# Reading a Nanobody Interface, One Substitution at a Time

The target is a threonine/serine exporter family protein from Enterocloster aldenensis, possibly one domain of it. Proteins of this family move threonine and serine out of the cell.

Target sequence: MEVSRYLDLFVDIGQAMLEAGAGIHRVEDTIYRLCGAYGLGRADIFAIRSLILVTIREDTGKSYTDSRRIYGIGTNMARLEELNALSRYICRERPEAAEIDSEKGRMRGEEDEGKI

The site spans several helices and the loops beside them. Its greasy residues include I13, L86, Y89, I90 and I100. Around them lie many acids, among them D12, E81, E82, E99, D101, E103 and D112, with R79 and R106 as basic exceptions.

The binder is a nanobody, a single antibody domain that usually grips through three loops, CDR1 to CDR3. Numbering simply counts along each chain.

Starting binder sequence: QVQLVESGGGLVQAGGSLRLSCAVSGRTFDVMELGWFRQAPGKEREFVATIGVFFGSTLYADSVKGRFTISRDTAKNMVFLQMNSLKIEDTALYYCAVATKLSSSRRRIPEYYAYWGQGTQVTVSS

Predicted structure:
């Protein structure tokens, strides 16, 4: 669960970067570094203009895959600078998933329907 | 450091609308959260709304949900509070505030925010 949560958040960052006009290699590198900072396992990252696909393989052999369809790409250099700064902050400080996704984390953590 | 300047306050009749602006300058790359708080005379500073830089996720005080909208213009380093259907109890000094750390649990708490503007007065009359 925690690996999937971090993966989802990191793909959200990659999506936002791509939508702001980041190059494909930068998007892949950013997601790779975020995954590495949290020790999520071996990350295989593939991005194109319409899709981000990431698979994490843990040492246990368990794997997690997330994909994100991208519908629009613009150019927003101020936004890209913000996202780069946020990614550097996350790699340095390694906040918990809930802190990265404050609204989702608060609502999802204690109220997850996984018990059904 | 980070400097904040609010504008757009004024006198408005109940049921009316007003848009507050906050210009953010200085070390803007350190900004992780931008919020609005308010303080009526004789009351403690109260959370109004906040927006995260990371996902743009928003939180609102229950008293303003559906009436107020927070938004950003990243290119101009501005945050806005659109206030609709204003009520007399919305009368307060409105503050813009910035946090430099991420937190899920403290987004509504004034102590989470490191930098504050001087405020802009909103007065709602009957």
């Amino acid at each position: 669960m925690e690996v999937s949560r971090y993966l989802d958040l990191f793909v959200d960052i990659g999506q936002a970067m791509l939508e702001a006009g980041a190059g494909i290699h930068r998007v892949e590198d950013t997601i790779y570094r975020l995954c590495g900072a949290y020790g999520l396992g071996r990350a295989d990252i593939f991005a194109i203009r319409s899709l981000i696909l990431v698979t994490i393989r843990e040492d246990t052999g368990k794997s997690y895959t997330d994909s994100r369809r991208i519908y629009g790409i613009g150019t927003n250099m101020a936004r890209l600078e913000e996202l780069n700064a946020l990614s550097r902050y996350i790699c340095r400080e390694r906040p918990e998933a809930a802190e990265i996704d404050s609204e989702k984390g608060r609502m999802r953590g204690e109220e997850d329907e996984g018990k059904i | 450091q980070v400097q904040l300047v609010e504008s757009g306050g004024g006198l408005v009749q109940a049921g009316g609308s007003l848009r507050l602006s906050c210009a953010v300058s200085g070390r803007t790359f350190d900004v992780m959260e931008l919020g609005w708080f308010r303080q009526a005379p004789g009351k403690e500073r109260e959370f109004v709304a906040t927006i995260g830089v990371f996902f743009g996720s928003t939180l609102y005080a229950d008293s303003v949900k559906g009436r107020f909208t927070i938004s950003r213009d990243t290119a101009k380093n501005m945050v806005f509070l659109q206030m609709n259907s204003l009520k007399i109890e919305d009368t307060a000094l409105y503050y813009c505030a910035v946090a430099t750390k991420l937190s899920s649990s403290r987004r509504r708490i004034p102590e989470y925010y490191a930098y504050w503007g001087q405020g802009t007065q909103v007065t709602v009359s009957s």

In the starting design, CDR1 places F29 on A85 and M32 on L86 and Y89. CDR2 contributes V53, F54 and F55, CDR3 contributes L102, S103 and S104, and framework residues R72 and T74 reach E82. Every structure and every outcome below is computed, not measured. The parent is always the best design so far.

## 1. E33->Y

E33 sits in CDR1 and has no steady contact with the target. The substitution trades a negative charge for a large aromatic ring. The variant's engagement with the target likely fades, so the starting design remains the parent. The model gives Y33 no reliable placement, and the contacts don't explain the loss.

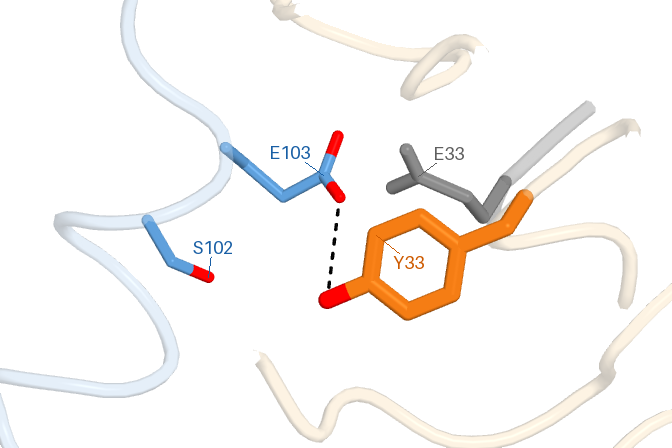
E33->Y near target residues S102 and E103, with the old side chain gray, the new one orange and the target blue. Throughout, dashed lines are the polar contacts of just the one model drawn; the description keeps to bonds found in a majority of the models.

## 2. F54->Y

F54, in CDR2, rests on the target's I13, L86 and I100, while its backbone hydrogen-bonds to R79. Tyrosine keeps the ring and adds a hydroxyl. The modeled complex suggests that this substitution loosens binding relative to the parent, which is kept. Y54 has no trustworthy pose; a polar group facing greasy neighbors may be the cost.

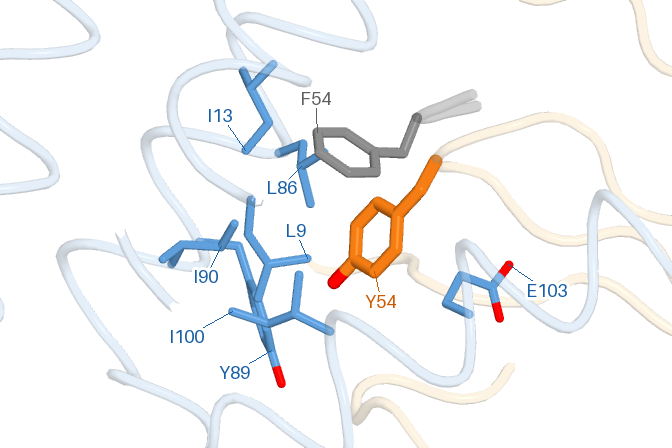
F54->Y beside target residues I13, L86, I90 and I100.

## 3. R108->P

R108 lies in CDR3 without a steady target contact. Proline removes its positive charge and stiffens the backbone. Set against the target, the variant shows a predicted loss in affinity, and the parent stands. The new residue can't be placed with confidence, so the cause stays open, though a stiffer loop may fit less well.

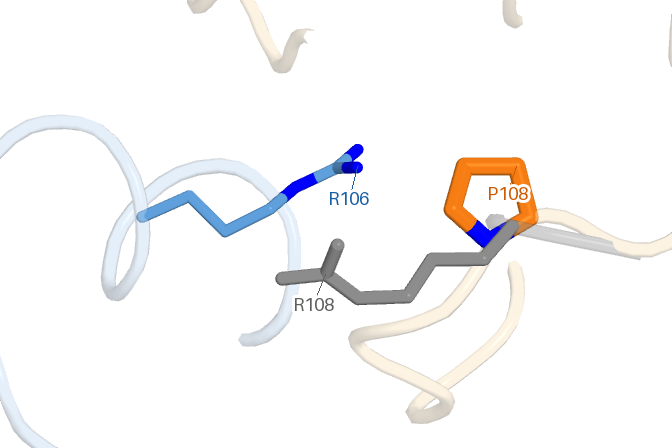
R108->P near target residue R106.

## 4. V53->F, F55->Y, L102->W, R107->Q

Two substitutions fall in CDR2. V53 packs against E82 and L86 with a backbone hydrogen bond to R79, and F55 covers D12. Two fall in CDR3: L102 packs on Y89, E99 and I100 and bonds to Y89 through its backbone, while R107 only grazes S102. The combined variant is predicted to be a weaker binder than the parent, which carries on. None of the four new residues has a dependable pose. Added bulk at 53 and 102 may be hard to fit, but the blame can't be divided.

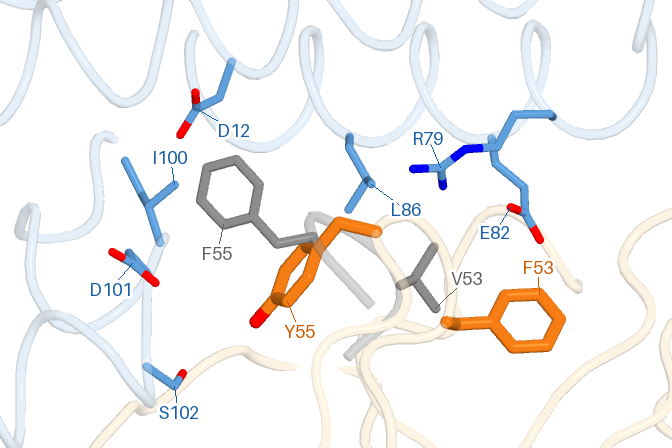
V53->F and F55->Y, laid onto the earlier design's pose, near target residues D12, E82, L86 and D101.

## 5. V53->T, L102->F, S103->R, S104->R

V53 and L102 have the contacts just described. In CDR3, S103 makes a backbone hydrogen bond to S102 of the target, and S104 packs on E99. The design gives 53 a polar side chain, 102 an aromatic one, and 103 and 104 positive charges. Its engagement with the target likely fades, and the parent is unchanged. No new contact can be read reliably. The arginines might have been expected to suit the nearby acids, yet they don't rescue this combination.

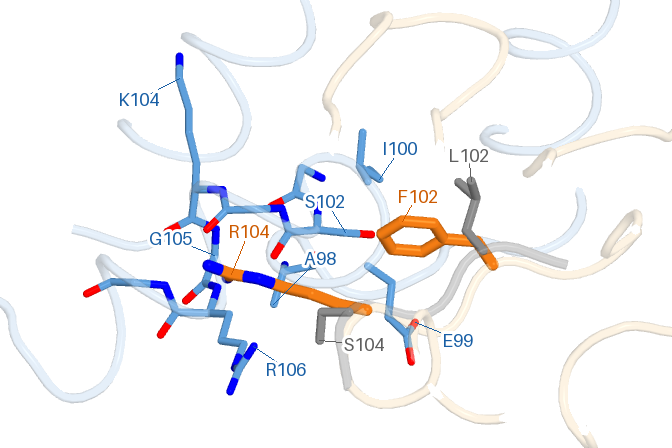
L102->F and S104->R, laid onto the earlier design's pose, near target residues E99, I100, D101 and E103.

## 6. T58->S, L59->Y, S103->P

T58 and L59, at the end of CDR2, have no steady target contact; S103 has its backbone bond to S102. The modeled complex suggests that the trio loosens binding compared with the parent, which again is retained. The new residues lack a confident placement. Proline can't donate a backbone hydrogen bond, which may matter at 103, but nothing here separates the three substitutions.

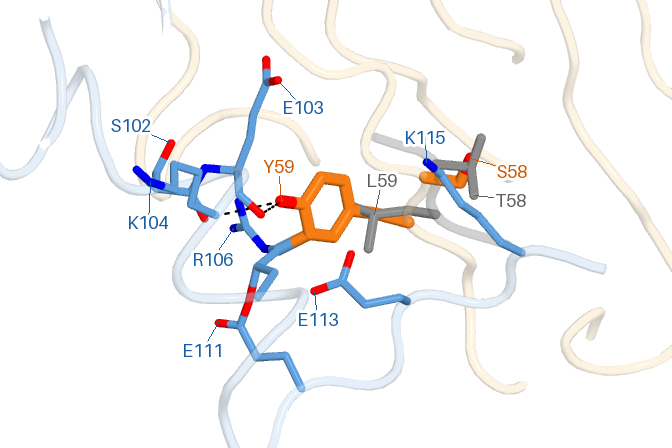
T58->S and L59->Y near target residues S102, E103, R106 and E111.

## 7. E33->Y, F55->W, S57->N, S104->K

E33 starts without a steady contact, F55 packs on D12, S57 grazes E103, and S104 packs on E99. The variant shows a large predicted gain in affinity and becomes the new parent.

The pose shifts. Y33 now packs on D101 and hydrogen-bonds to it. W55 covers D12, I13, A16, D101, S102 and E103, and its side chain bonds to the backbone of D101. N57 meets D101 and R106, and K104 packs on E99 and D101 with backbone bonds to E99. S105 also gains hydrogen bonds to E99, while T74 loses its packing. The larger aromatic surface probably helps, but the four substitutions share the credit.

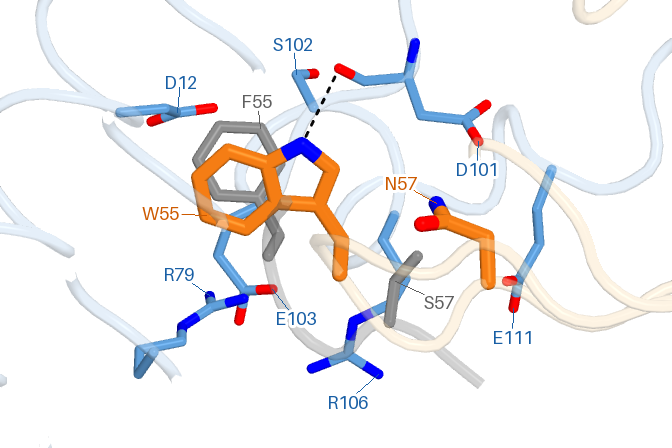
F55->W and S57->N near target residues D12, D101, S102, E103 and R106.

## 8. L102->I

In this parent, L102 packs on Y89 and I100 and makes a backbone hydrogen bond to Y89. Isoleucine is equally greasy and the same size, but branches differently. The variant is predicted to be a stronger binder than the parent and replaces it. I102 keeps the same listed contacts, so they don't explain the gain; a subtler difference in shape may.

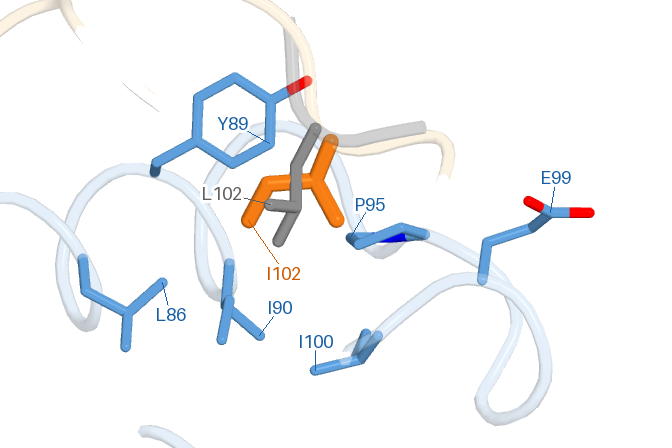
L102->I beside target residues Y89, I90, P95 and I100.

## 9. V53->T

V53 now only skims R79 and E82. Threonine is close to valine in size but carries a hydroxyl. The variant's engagement with the target likely fades, and by a wide margin, so the parent holds its place. T53 has no reliable pose. With size nearly constant, the added polarity is the likelier culprit.

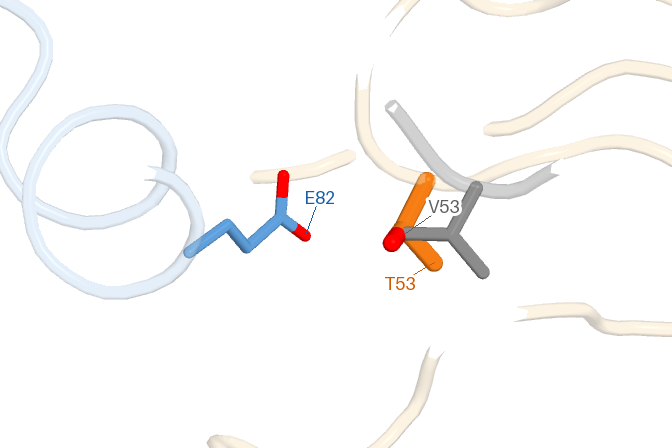
V53->T near target residue E82.

## 10. F29->L, L59->Y, R107->K

F29 packs on E81, L59 has no steady contact, and R107 brushes D101. The modeled complex suggests that these three substitutions together tighten binding, and the variant becomes the parent.

L29 packs on E81, E82 and A85. Y59 hydrogen-bonds to D101 and packs on it and E111, and K107 forms a salt bridge with D112. Opposite charges plausibly favor that last pairing, though no single substitution can claim the gain.

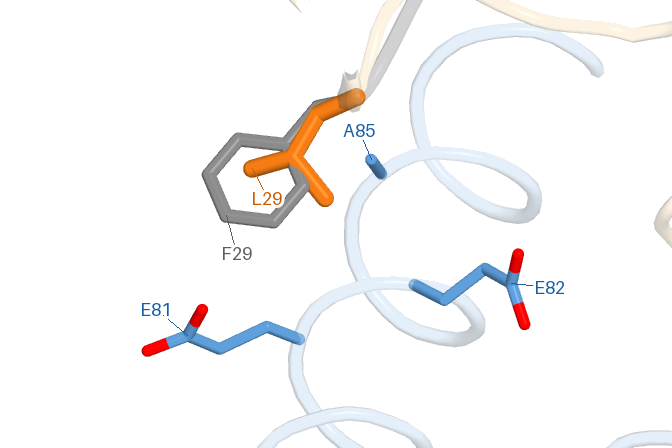
F29->L near target residues E81, E82 and A85.

## 11. L29->S, W55->F, S103->P, K104->T

L29 and W55 have the broad contacts described above, W55 now adding a backbone hydrogen bond to R106. S103 grazes E99, and K104 holds E99 while forming a salt bridge with E113. Against the target, the variant shows a large predicted loss in affinity and isn't carried forward. None of the replacements is placed confidently. Together they remove greasy surface, aromatic surface and a positive charge, any of which could contribute.

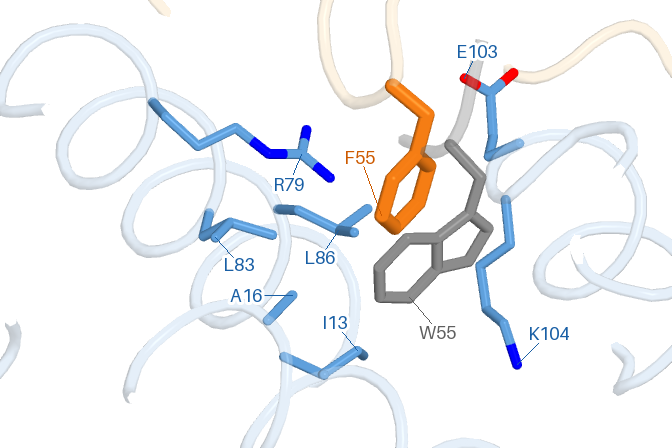
W55->F near target residues I13, A16, L86 and E103.

## 12. M32->F

M32, in CDR1, packs on L86 and Y89. Phenylalanine is also greasy, but rigid and aromatic. The variant is predicted to be a far weaker binder than the parent, which remains. F32 still packs on L86 and Y89, but the pose shifts: F54 loses I13, I102 loses P95, and K104 loses its salt bridge with E113. The ring may fit only by disturbing its neighbors.

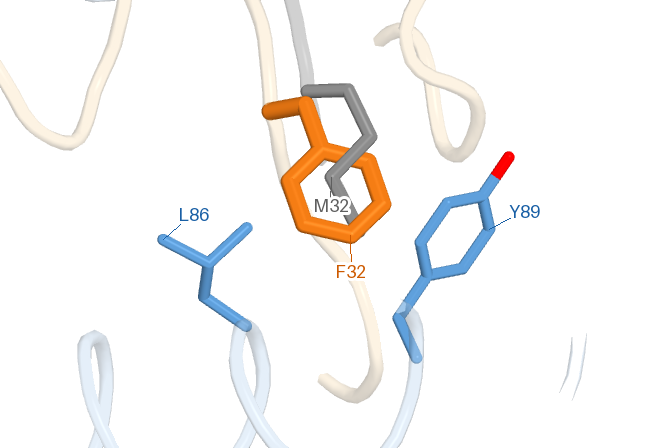
M32->F against target residues L86 and Y89.

## 13. V53->R, Y59->V, R108->E

V53 lightly touches R79, E82 and L86. Y59 packs on D101 and E111 with a hydrogen bond to D101, and R108 now forms a salt bridge with D112. The variant's engagement with the target likely fades sharply, leaving the parent in place. No new residue has a dependable pose. E108 would set a negative charge near D112, a likely penalty, but the other two changes may contribute as well.

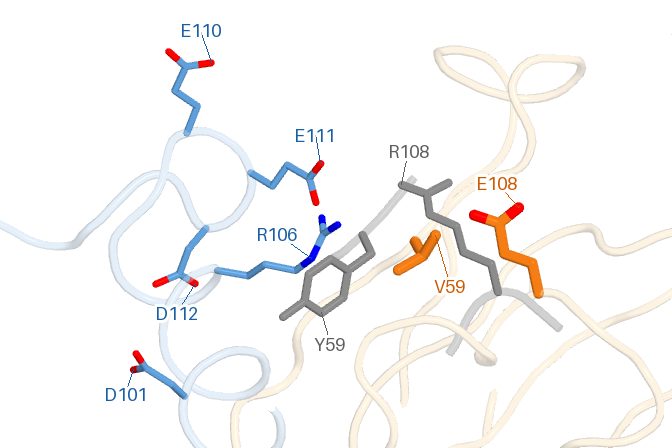
Y59->V and R108->E near target residues D101, E110, E111 and D112.

## 14. M32->T

M32 again covers L86 and Y89. Threonine is shorter and more polar. The modeled complex suggests that this substitution loosens binding greatly, so the parent is kept. T32 can't be placed reliably, and the likely reason is lost greasy surface.

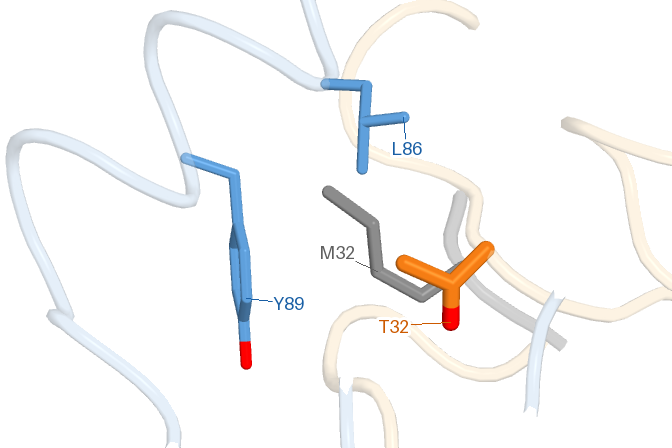
M32->T against target residues L86 and Y89.

## 15. M32->S, V53->I, N57->R

M32 packs on L86 and Y89, and V53 skims R79, E82 and L86. N57 packs on D101 and R106, and its side chain hydrogen-bonds to the backbone of S102. The variant shows a large predicted loss in affinity, and the parent survives. All three new residues lack a confident pose. Small, polar serine probably serves poorly at 32, and R57 would bring a positive charge near R106, but the shares can't be separated.

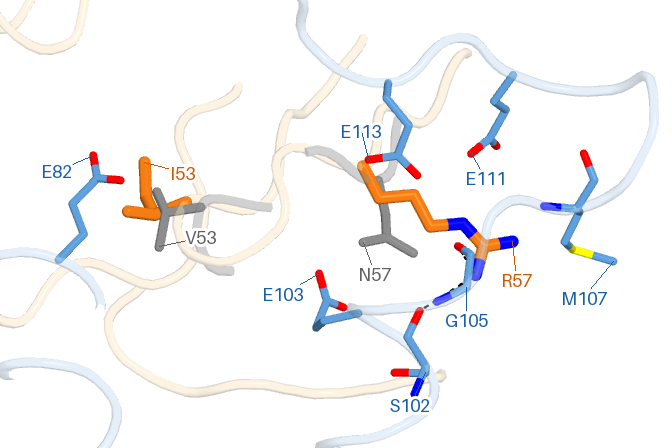
V53->I and N57->R near target residues E82, S102, E103 and E111.

## 16. L29->F

L29 packs on E81, E82 and A85. This substitution brings back the starting design's larger aromatic residue. The variant is predicted to be a far weaker binder than the parent, which is retained. F29 has no reliable placement here; its extra size may no longer be accommodated.

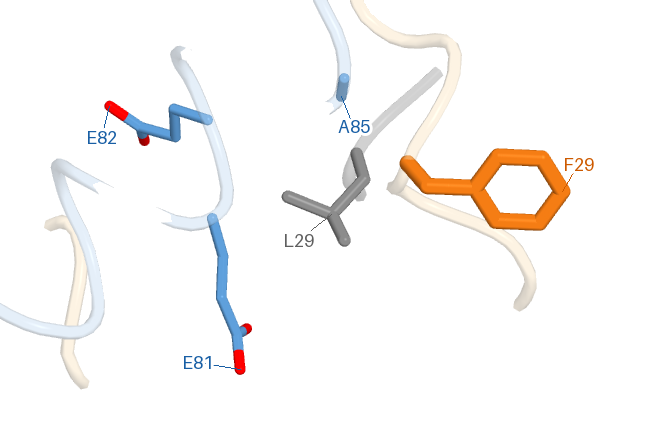
L29->F near target residues E81, E82 and A85.

## 17. M32->I, G56->A, I102->V

M32 covers L86 and Y89, and G56 brushes R106. I102 packs on Y89, I90, P95 and I100, with its backbone bond to Y89. The variant's engagement with the target likely fades by a large margin, so the parent doesn't change. The new side chains have no trustworthy pose. All are nonpolar, so lost greasiness alone isn't an obvious cause; small differences in shape may matter.

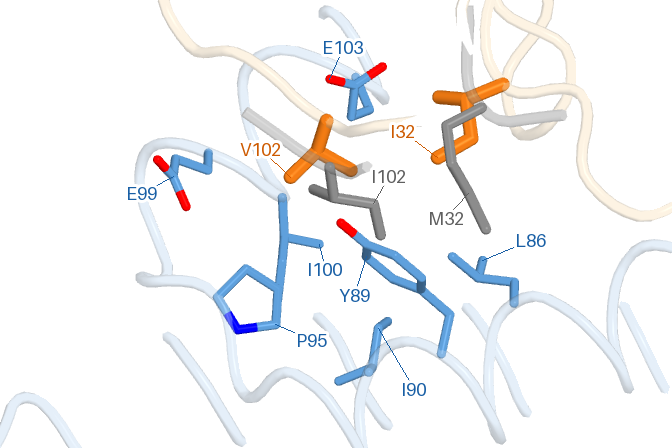
M32->I and I102->V near target residues L86, Y89, I90 and I100.

## 18. F54->M

F54 packs on I13, L86, I90 and I100, with its backbone bonded to R79. Methionine is greasy too, but flexible and not aromatic. The modeled complex suggests that the substitution tightens binding, and the variant becomes the parent. M54 keeps the backbone bond and packs on L86 and I100, while V53 gains a backbone bond to R79. Since M54 packs on fewer residues, contacts alone don't settle the reason; flexibility may help.

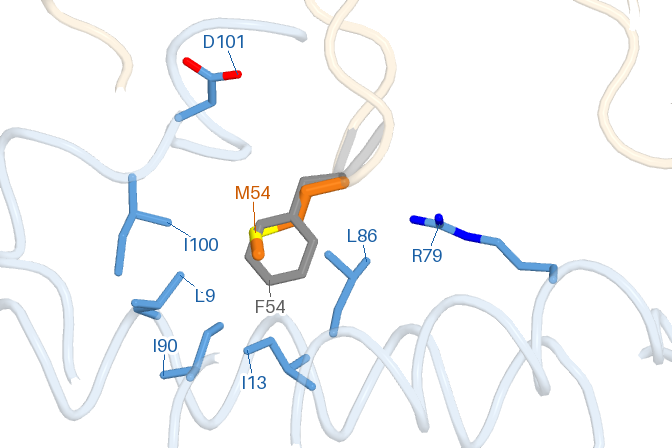
F54->M near target residues I13, L86, I90 and I100.

## The best design

The last design is the best overall, and its predicted binding is far stronger than the starting design's.

Final binder sequence: QVQLVESGGGLVQAGGSLRLSCAVSGRTLDVMYLGWFRQAPGKEREFVATIGVMWGNTYYADSVKGRFTISRDTAKNMVFLQMNSLKIEDTALYYCAVATKISKSRKRIPEYYAYWGQGTQVTVSS

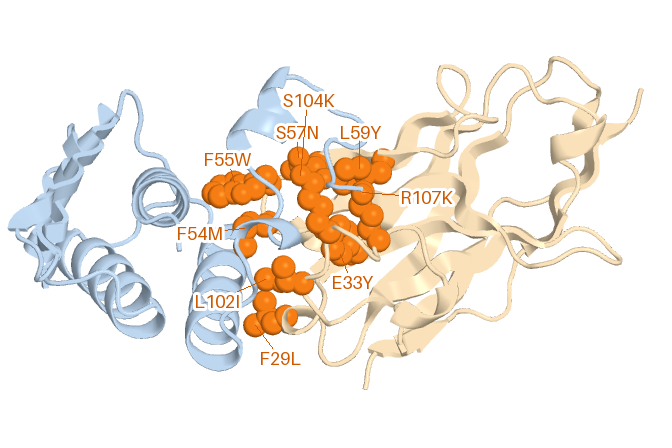
The whole final complex, with the target pale blue, the binder pale orange, and side chains that differ from the start shown as orange spheres.

## What this target wants from a binder

The predictions favor a greasy center. Methionine at 32 sits on L86 and Y89; phenylalanine and threonine each lose heavily there alone, and serine and isoleucine lose within groups. At 54, methionine beats phenylalanine, while tyrosine falls short of it. At 102, isoleucine beats leucine; tryptophan, phenylalanine and valine appear only in losing combinations. Valine suits 53, where threonine alone costs a great deal. Leucine suits 29 in the later parent, where phenylalanine alone loses.

Around that center, the predictions favor aromatic residues that can also hydrogen-bond. W55 reaches across D12, I13 and D101, while Y33 and Y59 both meet D101. The evidence is tied to context: tyrosine at 33 loses alone but belongs to a winning group, and tyrosine at 59 appears in both losing and winning groups.

Toward the acidic edge, positive charge looks useful where it finds a partner: R72 with E82, K104 with E110, and K107 and R108 with D112. It isn't a universal remedy, since arginine at 53, 57, 103 or 104 occurs only in losing combinations. Asparagine at 57 is the better-supported choice beside R106.

What to avoid, on these predictions, is polarity at 32, 53 or 54, negative charge at 108, and proline at 103 or 108. The warnings about E108 and P103 come from grouped substitutions, so they're the more tentative ones.